Mutating a minibinder against an Embleya adhesin domain-containing protein

The target was an adhesin domain-containing protein from Embleya, or possibly one domain of it: MWPKRSPSFADRALGRPVRLCVLAGLLVGGSACAEPDSPSHATTRRARYIVDAPLTRLVIVGGAGRVRVVQGGPGSVRVTEIKRFGTDEPATEHVSAEGTLTLRHTVSGSAQVSYEVSVPPGLAVRVGTTSGQVTLTGLSGDLEARTAHGGIRGERLTARTVVARADRDAVDLSFAAPPDRVDAEGDDVRVRLPAGTAYATDASSEHGSVKVDVARDPAAPHGVRVHATSGEADILPTR

The starting design was a 71-residue minibinder: MRRRRSAWSREEDERWRKEFFKDLLRLYRALFPDASNEEIYEMFMKYDAEFLFGDGGPEILKKVLKEDEEE

Predicted structure:
Amino acid sequence: MWPKRSPSFADRALGRPVRLCVLAGLLVGGSACAEPDSPSHATTRRARYIVDAPLTRLVIVGGAGRVRVVQGGPGSVRVTEIKRFGTDEPATEHVSAEGTLTLRHTVSGSAQVSYEVSVPPGLAVRVGTTSGQVTLTGLSGDLEARTAHGGIRGERLTARTVVARADRDAVDLSFAAPPDRVDAEGDDVRVRLPAGTAYATDASSEHGSVKVDVARDPAAPHGVRVHATSGEADILPTR
Amino acid sequence: MRRRRSAWSREEDERWRKEFFKDLLRLYRALFPDASNEEIYEMFMKYDAEFLFGDGGPEILKKVLKEDEEE
């Protein structure tokens, strides 16, 4: 037999009006209504909102789906959630507290939640996701990104500090201004940096090659560390 | 041969994961202000996030919950 814990053991936290808030969002979201079928016929639903509060940081904790963060105008964070699902709409939550906006979703099965977020200049961004591409474009605040499965791409970055780790995919970062610190790790890693200054570089690969084509100075105030597991570890000039 | 030339040491990885757990705890506190730490821990454990819970993640989460109580 299978005398597993009954759901009622976990219902202590669920004894409130929101006891199915995550799972009930899937049930109440009308996923049982006559909407399109499973992934080859998946439902796509978009939701948009604006957060006007004074923020210093955006945090995204994702399960499955793409994350795209771009720099927009001053003042507010603009979020588009893009849900793809068969029968059960995935739940999403967002909370602003103590200057941090946190976005979270949970998914089951093949459902996905992608985020497209526009942030003001200087906002720090932290992204963690289990699967899906992370793309960071034009950002000027400090950046941290982690994926278990999926690449991390940065384009036209002016961020001073970037920490990026893809456990099972590539990291590709391109800077429009010299950063102070870059720590990048992935199966294959490429960092492109502006000419006209020197960098303190540390590049390595466990099973691949290393290429460093920027001016090097171990005393430079611009530290760039890259590590690849299976592919290339490259520190190159910006094209 | 032991070569840790990654951008992240083990200590940096734990610090980074702690910050995500703290951000999520802040979210759960806002959504469920009356929940106990045990109830919050179980909410975390229902939502598999491999990048957080792999390689000792639950132990890191317990530290975060304990530190939050002491504050």

The site lay mostly across the target's strands, where valines such as V59, V61, V95 and V163 sat among charged residues, including R104, R126, R146, R165, D183 and E185. A helical stretch around target F9 lay nearby. The binder's first helix made most of the starting contacts. All structures and binding outcomes here were predicted by computer, and none was measured in an experiment. Each mutant was made from, and compared with, the baseline, meaning the best design so far.

Mutant 1. D13A with K46E sent computed binding sharply down. D13, in the binder's first helix, had formed salt bridges with target R146 and R165, whereas K46, in the second helix, had no stable contact. The mutant could not be placed reliably on the target. Losing an acid held between two arginines was the likelier cause, although neither mutation was tested alone.

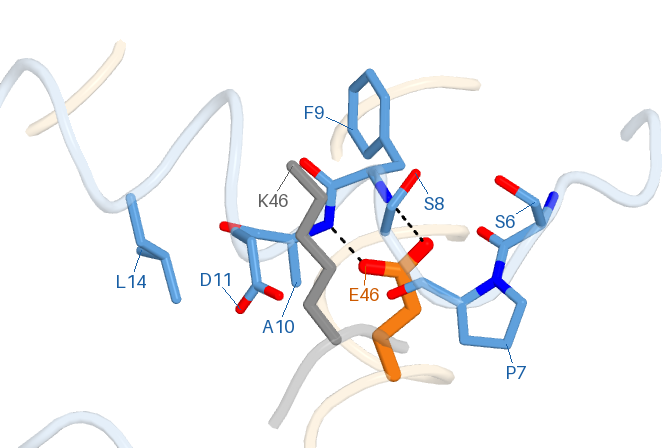
K46E near target F9, A10, D11 and L14, with the old side chain in gray, the new one in orange and target residues in blue. The close-ups each come from a single predicted structure, whose polar contacts are dashed; some don't hold up in repeat predictions, and the text doesn't count them.

Mutant 2. With W8F and E50D, the modelled interface deteriorated. W8, at the start of the first helix, had rested against target R146, V163 and R165, while E50 in the second helix only grazed target T130. The smaller phenylalanine ring may have covered too little surface, but there was no trustworthy bound arrangement in which to check.

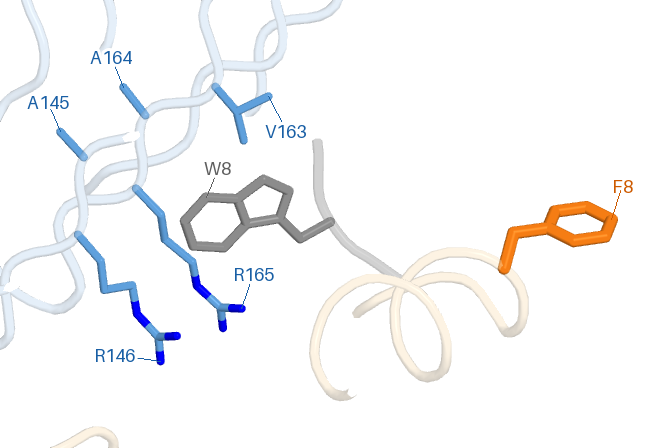
W8F laid onto the earlier design's pose, beside target R146, V163 and R165.

Mutant 3. D23K alone drove computed binding far down. Midway along the first helix, D23 had touched target V59 and formed a salt bridge with target R126. The mutant had no dependable placement, probably because lysine turned that attraction into repulsion between positive charges.

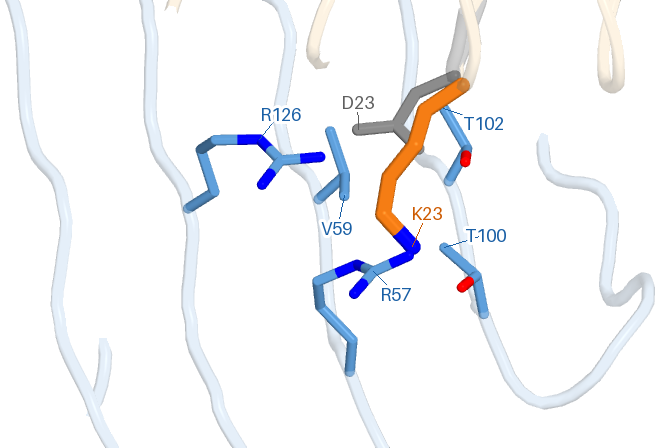
D23K laid onto the earlier design's pose, near target R57, V59 and R126.

Mutant 4. W8R and F20L left computed binding about level, and the baseline stayed. R8 kept none of the tryptophan's contacts. F20, in the first helix, had spanned target V61, R126, V127 and G128, of which leucine retained only V61. The binder shifted and its R15 gained a salt bridge with target E144, which may have offset the lost packing.

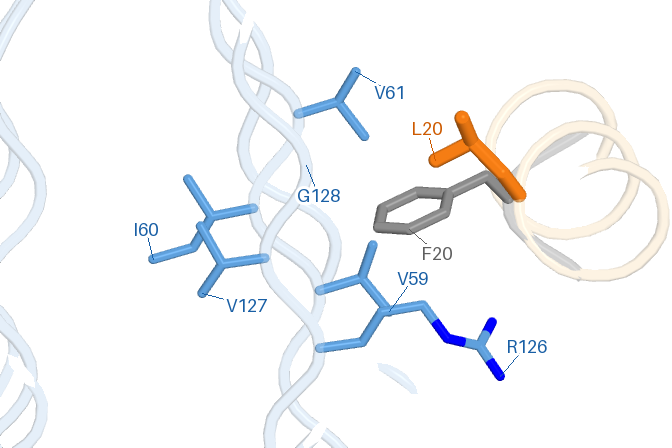
F20L beside target V61, R126, V127 and G128.

Mutant 5. F53L improved the modelled interface and was carried forward. Neither side chain at this second-helix position made lasting contact with the target, so direct contacts did not explain the gain. The effect may have been indirect: the binder moved, bringing its W16 against target A145 and its Y47 against target R104.

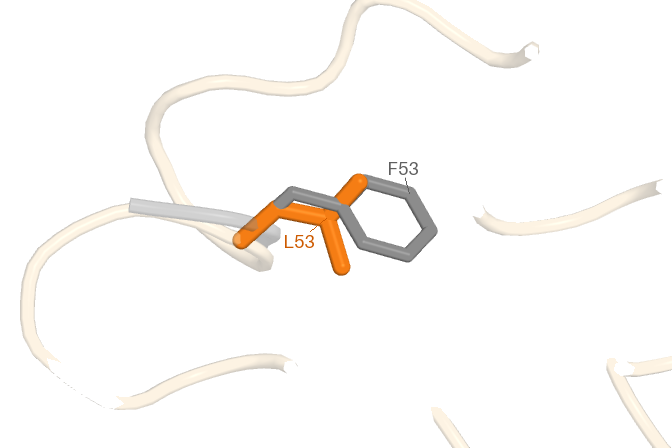
F53L, with no target residue close enough to draw.

Mutant 6. W8R and F20L, repeated on the new baseline, brought computed binding down. W8 had been lying against target V163, A164, R165, D183 and A184, and arginine held none of them. L20 touched target V61 and R126 but gave up V127 and G128. Binder R15 again paired with target E144, but this time the shift cost binder S6 and A7 their hydrogen bonds to target E185. This baseline apparently had more to lose from the same mutations.

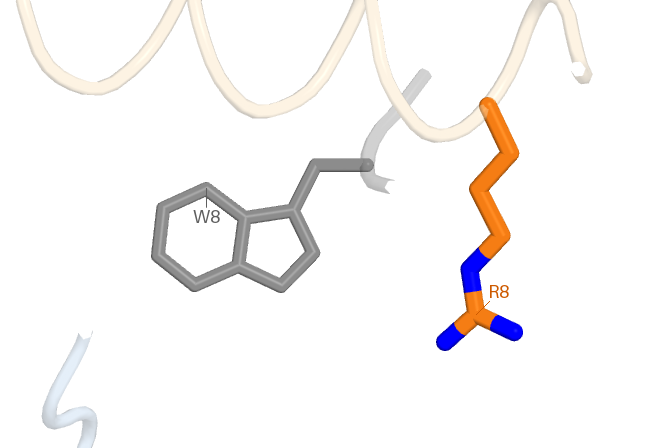
W8R with the old binder laid onto the new pose and no target residue near enough to draw.

Mutant 7. Computed binding went up with E12L and L27F, and both first-helix mutations joined the baseline. Position 12 traded a salt bridge with target R225 for nonpolar contact with target V163. L27 had touched target V95 and T102, and the larger phenylalanine also reached target F9, E93 and R104. As the binder resettled, its S9 took over hydrogen bonding to target E185 from S6 and A7. Broader packing plausibly helped, though this mutant could not divide the credit.

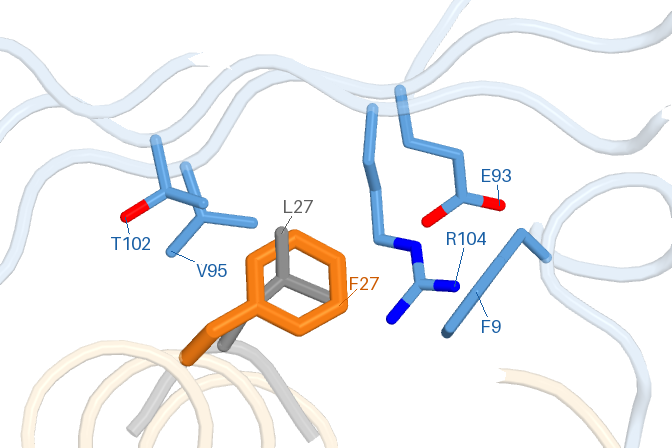
L27F among target F9, E93, V95, T102 and R104.

Mutant 8. The modelled interface improved with S9R and F20L, and both were kept. S9, early in the first helix, had offered a hydrogen bond to target E185. The longer, charged arginine lay against target E185 and H227, forming a salt bridge with the first and a hydrogen bond with the second. Meanwhile, L20 kept only target R126 from the phenylalanine's wide footprint. The contacts suggested that R9 drove the gain and L20 was tolerated.

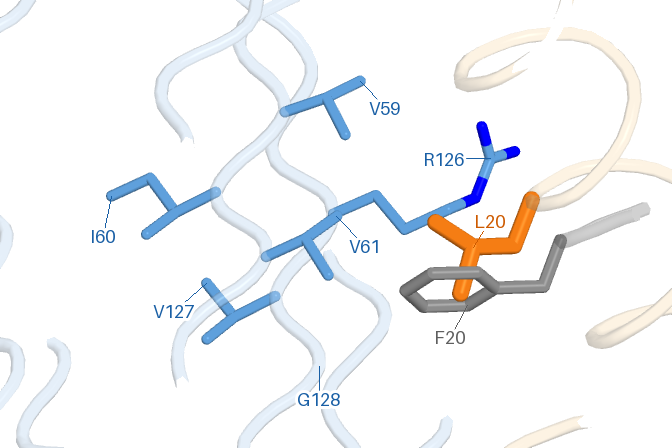
F20L near target V59, V61, R126 and G128.

Mutant 9. W8R with L24M made the modelled interface deteriorate badly. W8 now packed against target D183 and R225, and arginine put a like charge beside the latter. In the first helix, M24 kept leucine's contact with target V61 and added target R104. Elsewhere, binder L12 lost target D183 and binder F51 lost target A148. Repulsion and lost packing could both have contributed.

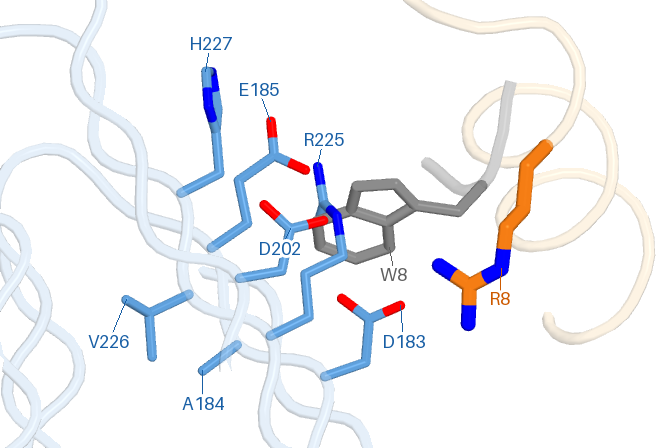
W8R beside target D183, E185, R225 and H227.

Mutant 10. R26I and L31K made little difference to computed binding and were not kept. Both sat late in the first helix. I26 still touched target A97 and E98, shedding both a salt bridge with E98 and an unfavorable approach to target R57. K31 gained a salt bridge with target E93 but lost leucine's contact with target V95, and some packing against the target's helical stretch also disappeared. The gains and losses seemed to cancel.

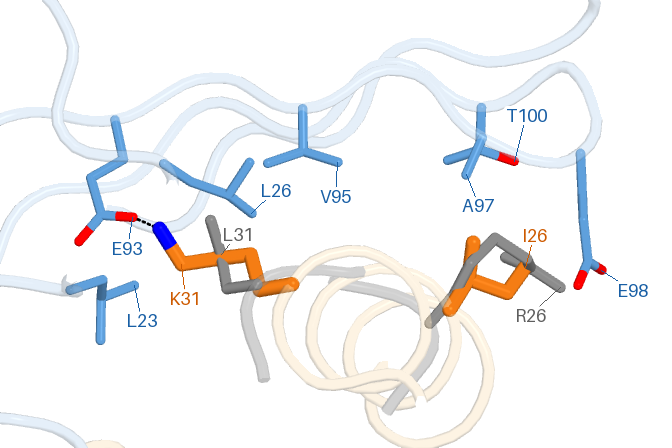
L31K and R26I near target E93, V95, A97 and E98.

Mutant 11. With L24M and R26I, the modelled interface was essentially unchanged, so the baseline stood. Methionine again reached target R104 as well as V61. Isoleucine again stayed against target A97 and E98 while removing an attraction and a repulsion, suggesting that the charge at position 26 brought little net benefit.

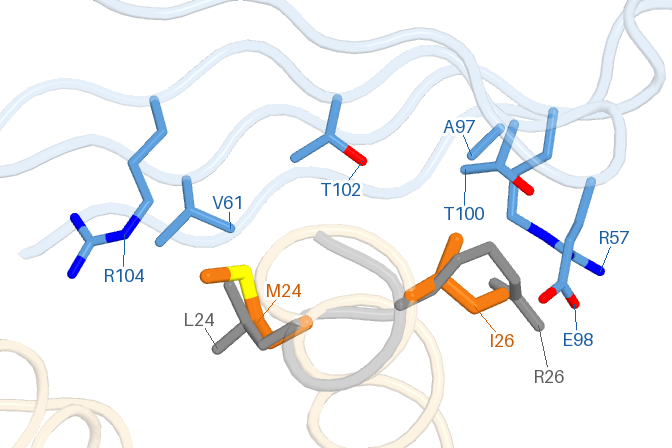
R26I and L24M near target R57, V61, E98 and R104.

Mutant 12. W8R by itself took computed binding steeply down. Where tryptophan had packed against target D183 and R225, arginine merely brushed target E185. The binder shifted, and its R9 lost both its packing against target E185 and its hydrogen bond to target H227. In this baseline, the large ring seemed to hold its neighbor in position too.

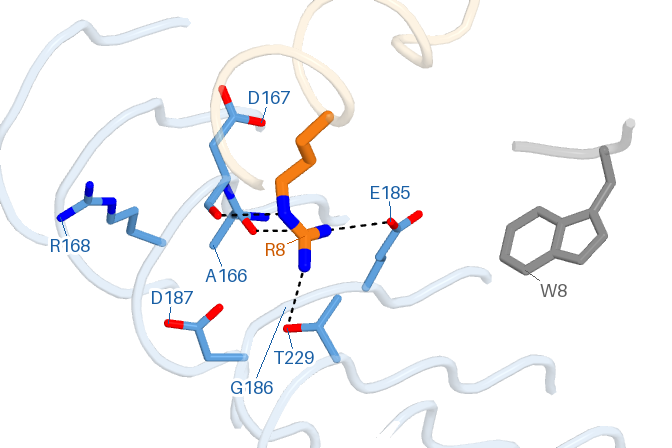
W8R with the old binder laid onto the new pose, near target D167, E185 and D187.

Mutant 13. Computed binding went down with L24M alone. Methionine added target R104 to the existing contact with target V61, while binder F32 lost target A10. An extra contact was therefore no guarantee of a gain. The contacts did not clearly explain why the same mutation had been tolerated alongside R26I.

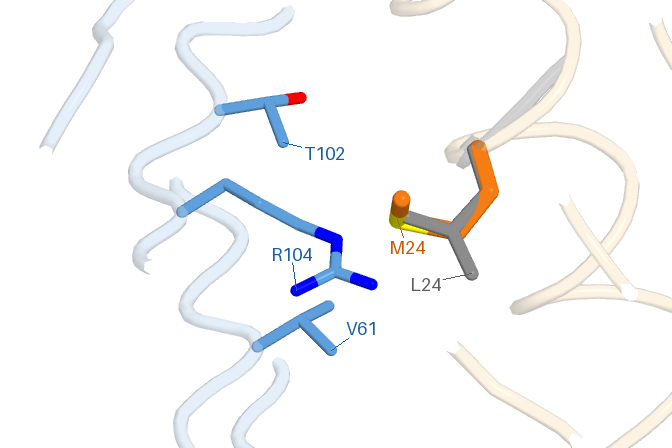
L24M beside target V61, T102 and R104.

Mutant 14. Under W8R and R9S, the modelled interface deteriorated severely. R8 still touched target R225 and formed a salt bridge with target D183, but sat close to the positive charges of target R181 and R225. Serine reduced position 9 to a hydrogen bond with target E185, giving up the salt bridge and the hold on target H227. The binder shifted, and the new charge pair apparently could not cover these costs.

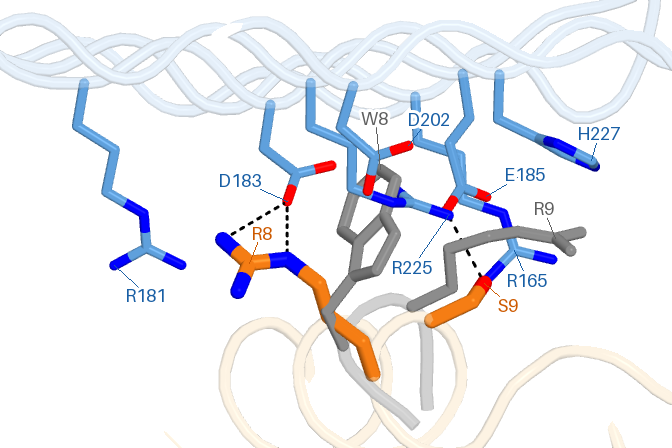
W8R and R9S near target R181, D183, E185, R225 and H227.

Mutant 15. F27L and Y47F pulled computed binding far down. Leucine kept target V95, T102 and R104 but no longer reached target F9 or E93. In the second helix, Y47 had touched target A13 and hydrogen-bonded to its backbone. Phenylalanine, lacking the hydroxyl, lay against target F9 instead. Binder R26 and F51 also lost packing, and either mutation or both could have been responsible.

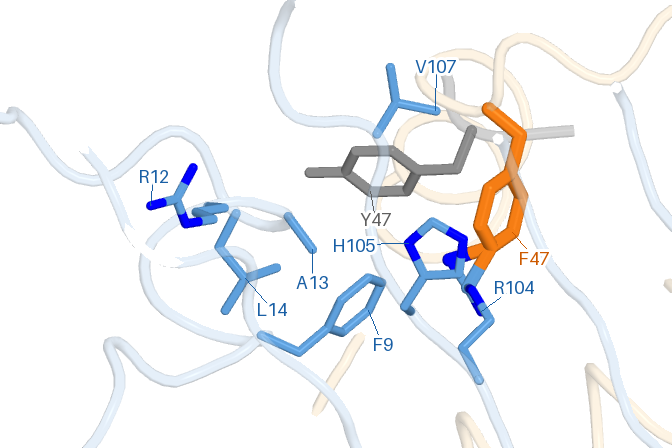
Y47F near target F9, A13, L14 and R104.

Mutant 16. F27P with L31M caused a large deterioration in the modelled interface. F27 had covered the patch around target V95, and L31 had touched target E93 and V95. No reliable complex emerged for the mutant. Proline was the likelier culprit, since it removed the aromatic ring and could not donate the backbone hydrogen bond a helix needs, but L31M was not tested separately.

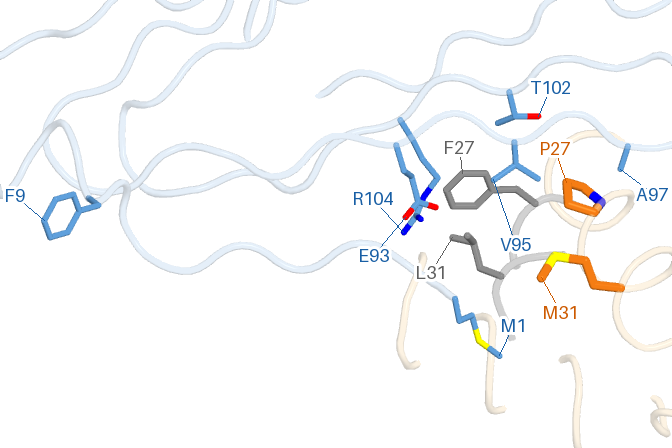
F27P and L31M near target F9, E93, V95 and T102.

The best design overall was mutant 8, which carried S9R, E12L, F20L, L27F and F53L. Its computed binding was far above that of the starting design, and its interface was predicted with confidence.

Its sequence was: MRRRRSAWRRELDERWRKELFKDLLRFYRALFPDASNEEIYEMFMKYDAEFLLGDGGPEILKKVLKEDEEE

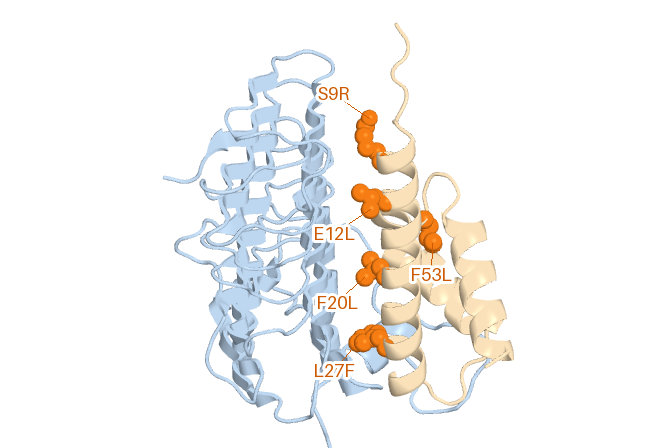
The whole final complex, with the target in pale blue, the binder in pale orange and side chains that differ from the start as orange spheres.

The predictions favored a first helix that combined bulky packing groups with well-matched charges. At one end, they favored tryptophan at position 8 against target D183 and R225, arginine at 9 facing target E185 and H227, and leucine at 12 on target V163. In the middle, they favored an acid at 13 for target R146 and R165, and another at 23 for target R57 and R126. Farther along, leucine at 24 suited target V61, and phenylalanine at 27 suited the patch around target F9 and V95. From the second helix, Y47 offered a hydroxyl to the target's backbone, while leucine at 53 seemed to help indirectly. Several of these preferences rested on paired mutations, and binder W16 and F51 packed broadly but were never varied.

Binder positions 20, 26 and 31 accepted some substitutions. The changes to avoid, according to the predictions, were reversing the charge at 23, putting arginine at 8 in the improved designs and using methionine at 24 on its own. Removing the acid at 13 and placing a smaller residue or a proline at 27 were probably unfavorable as well.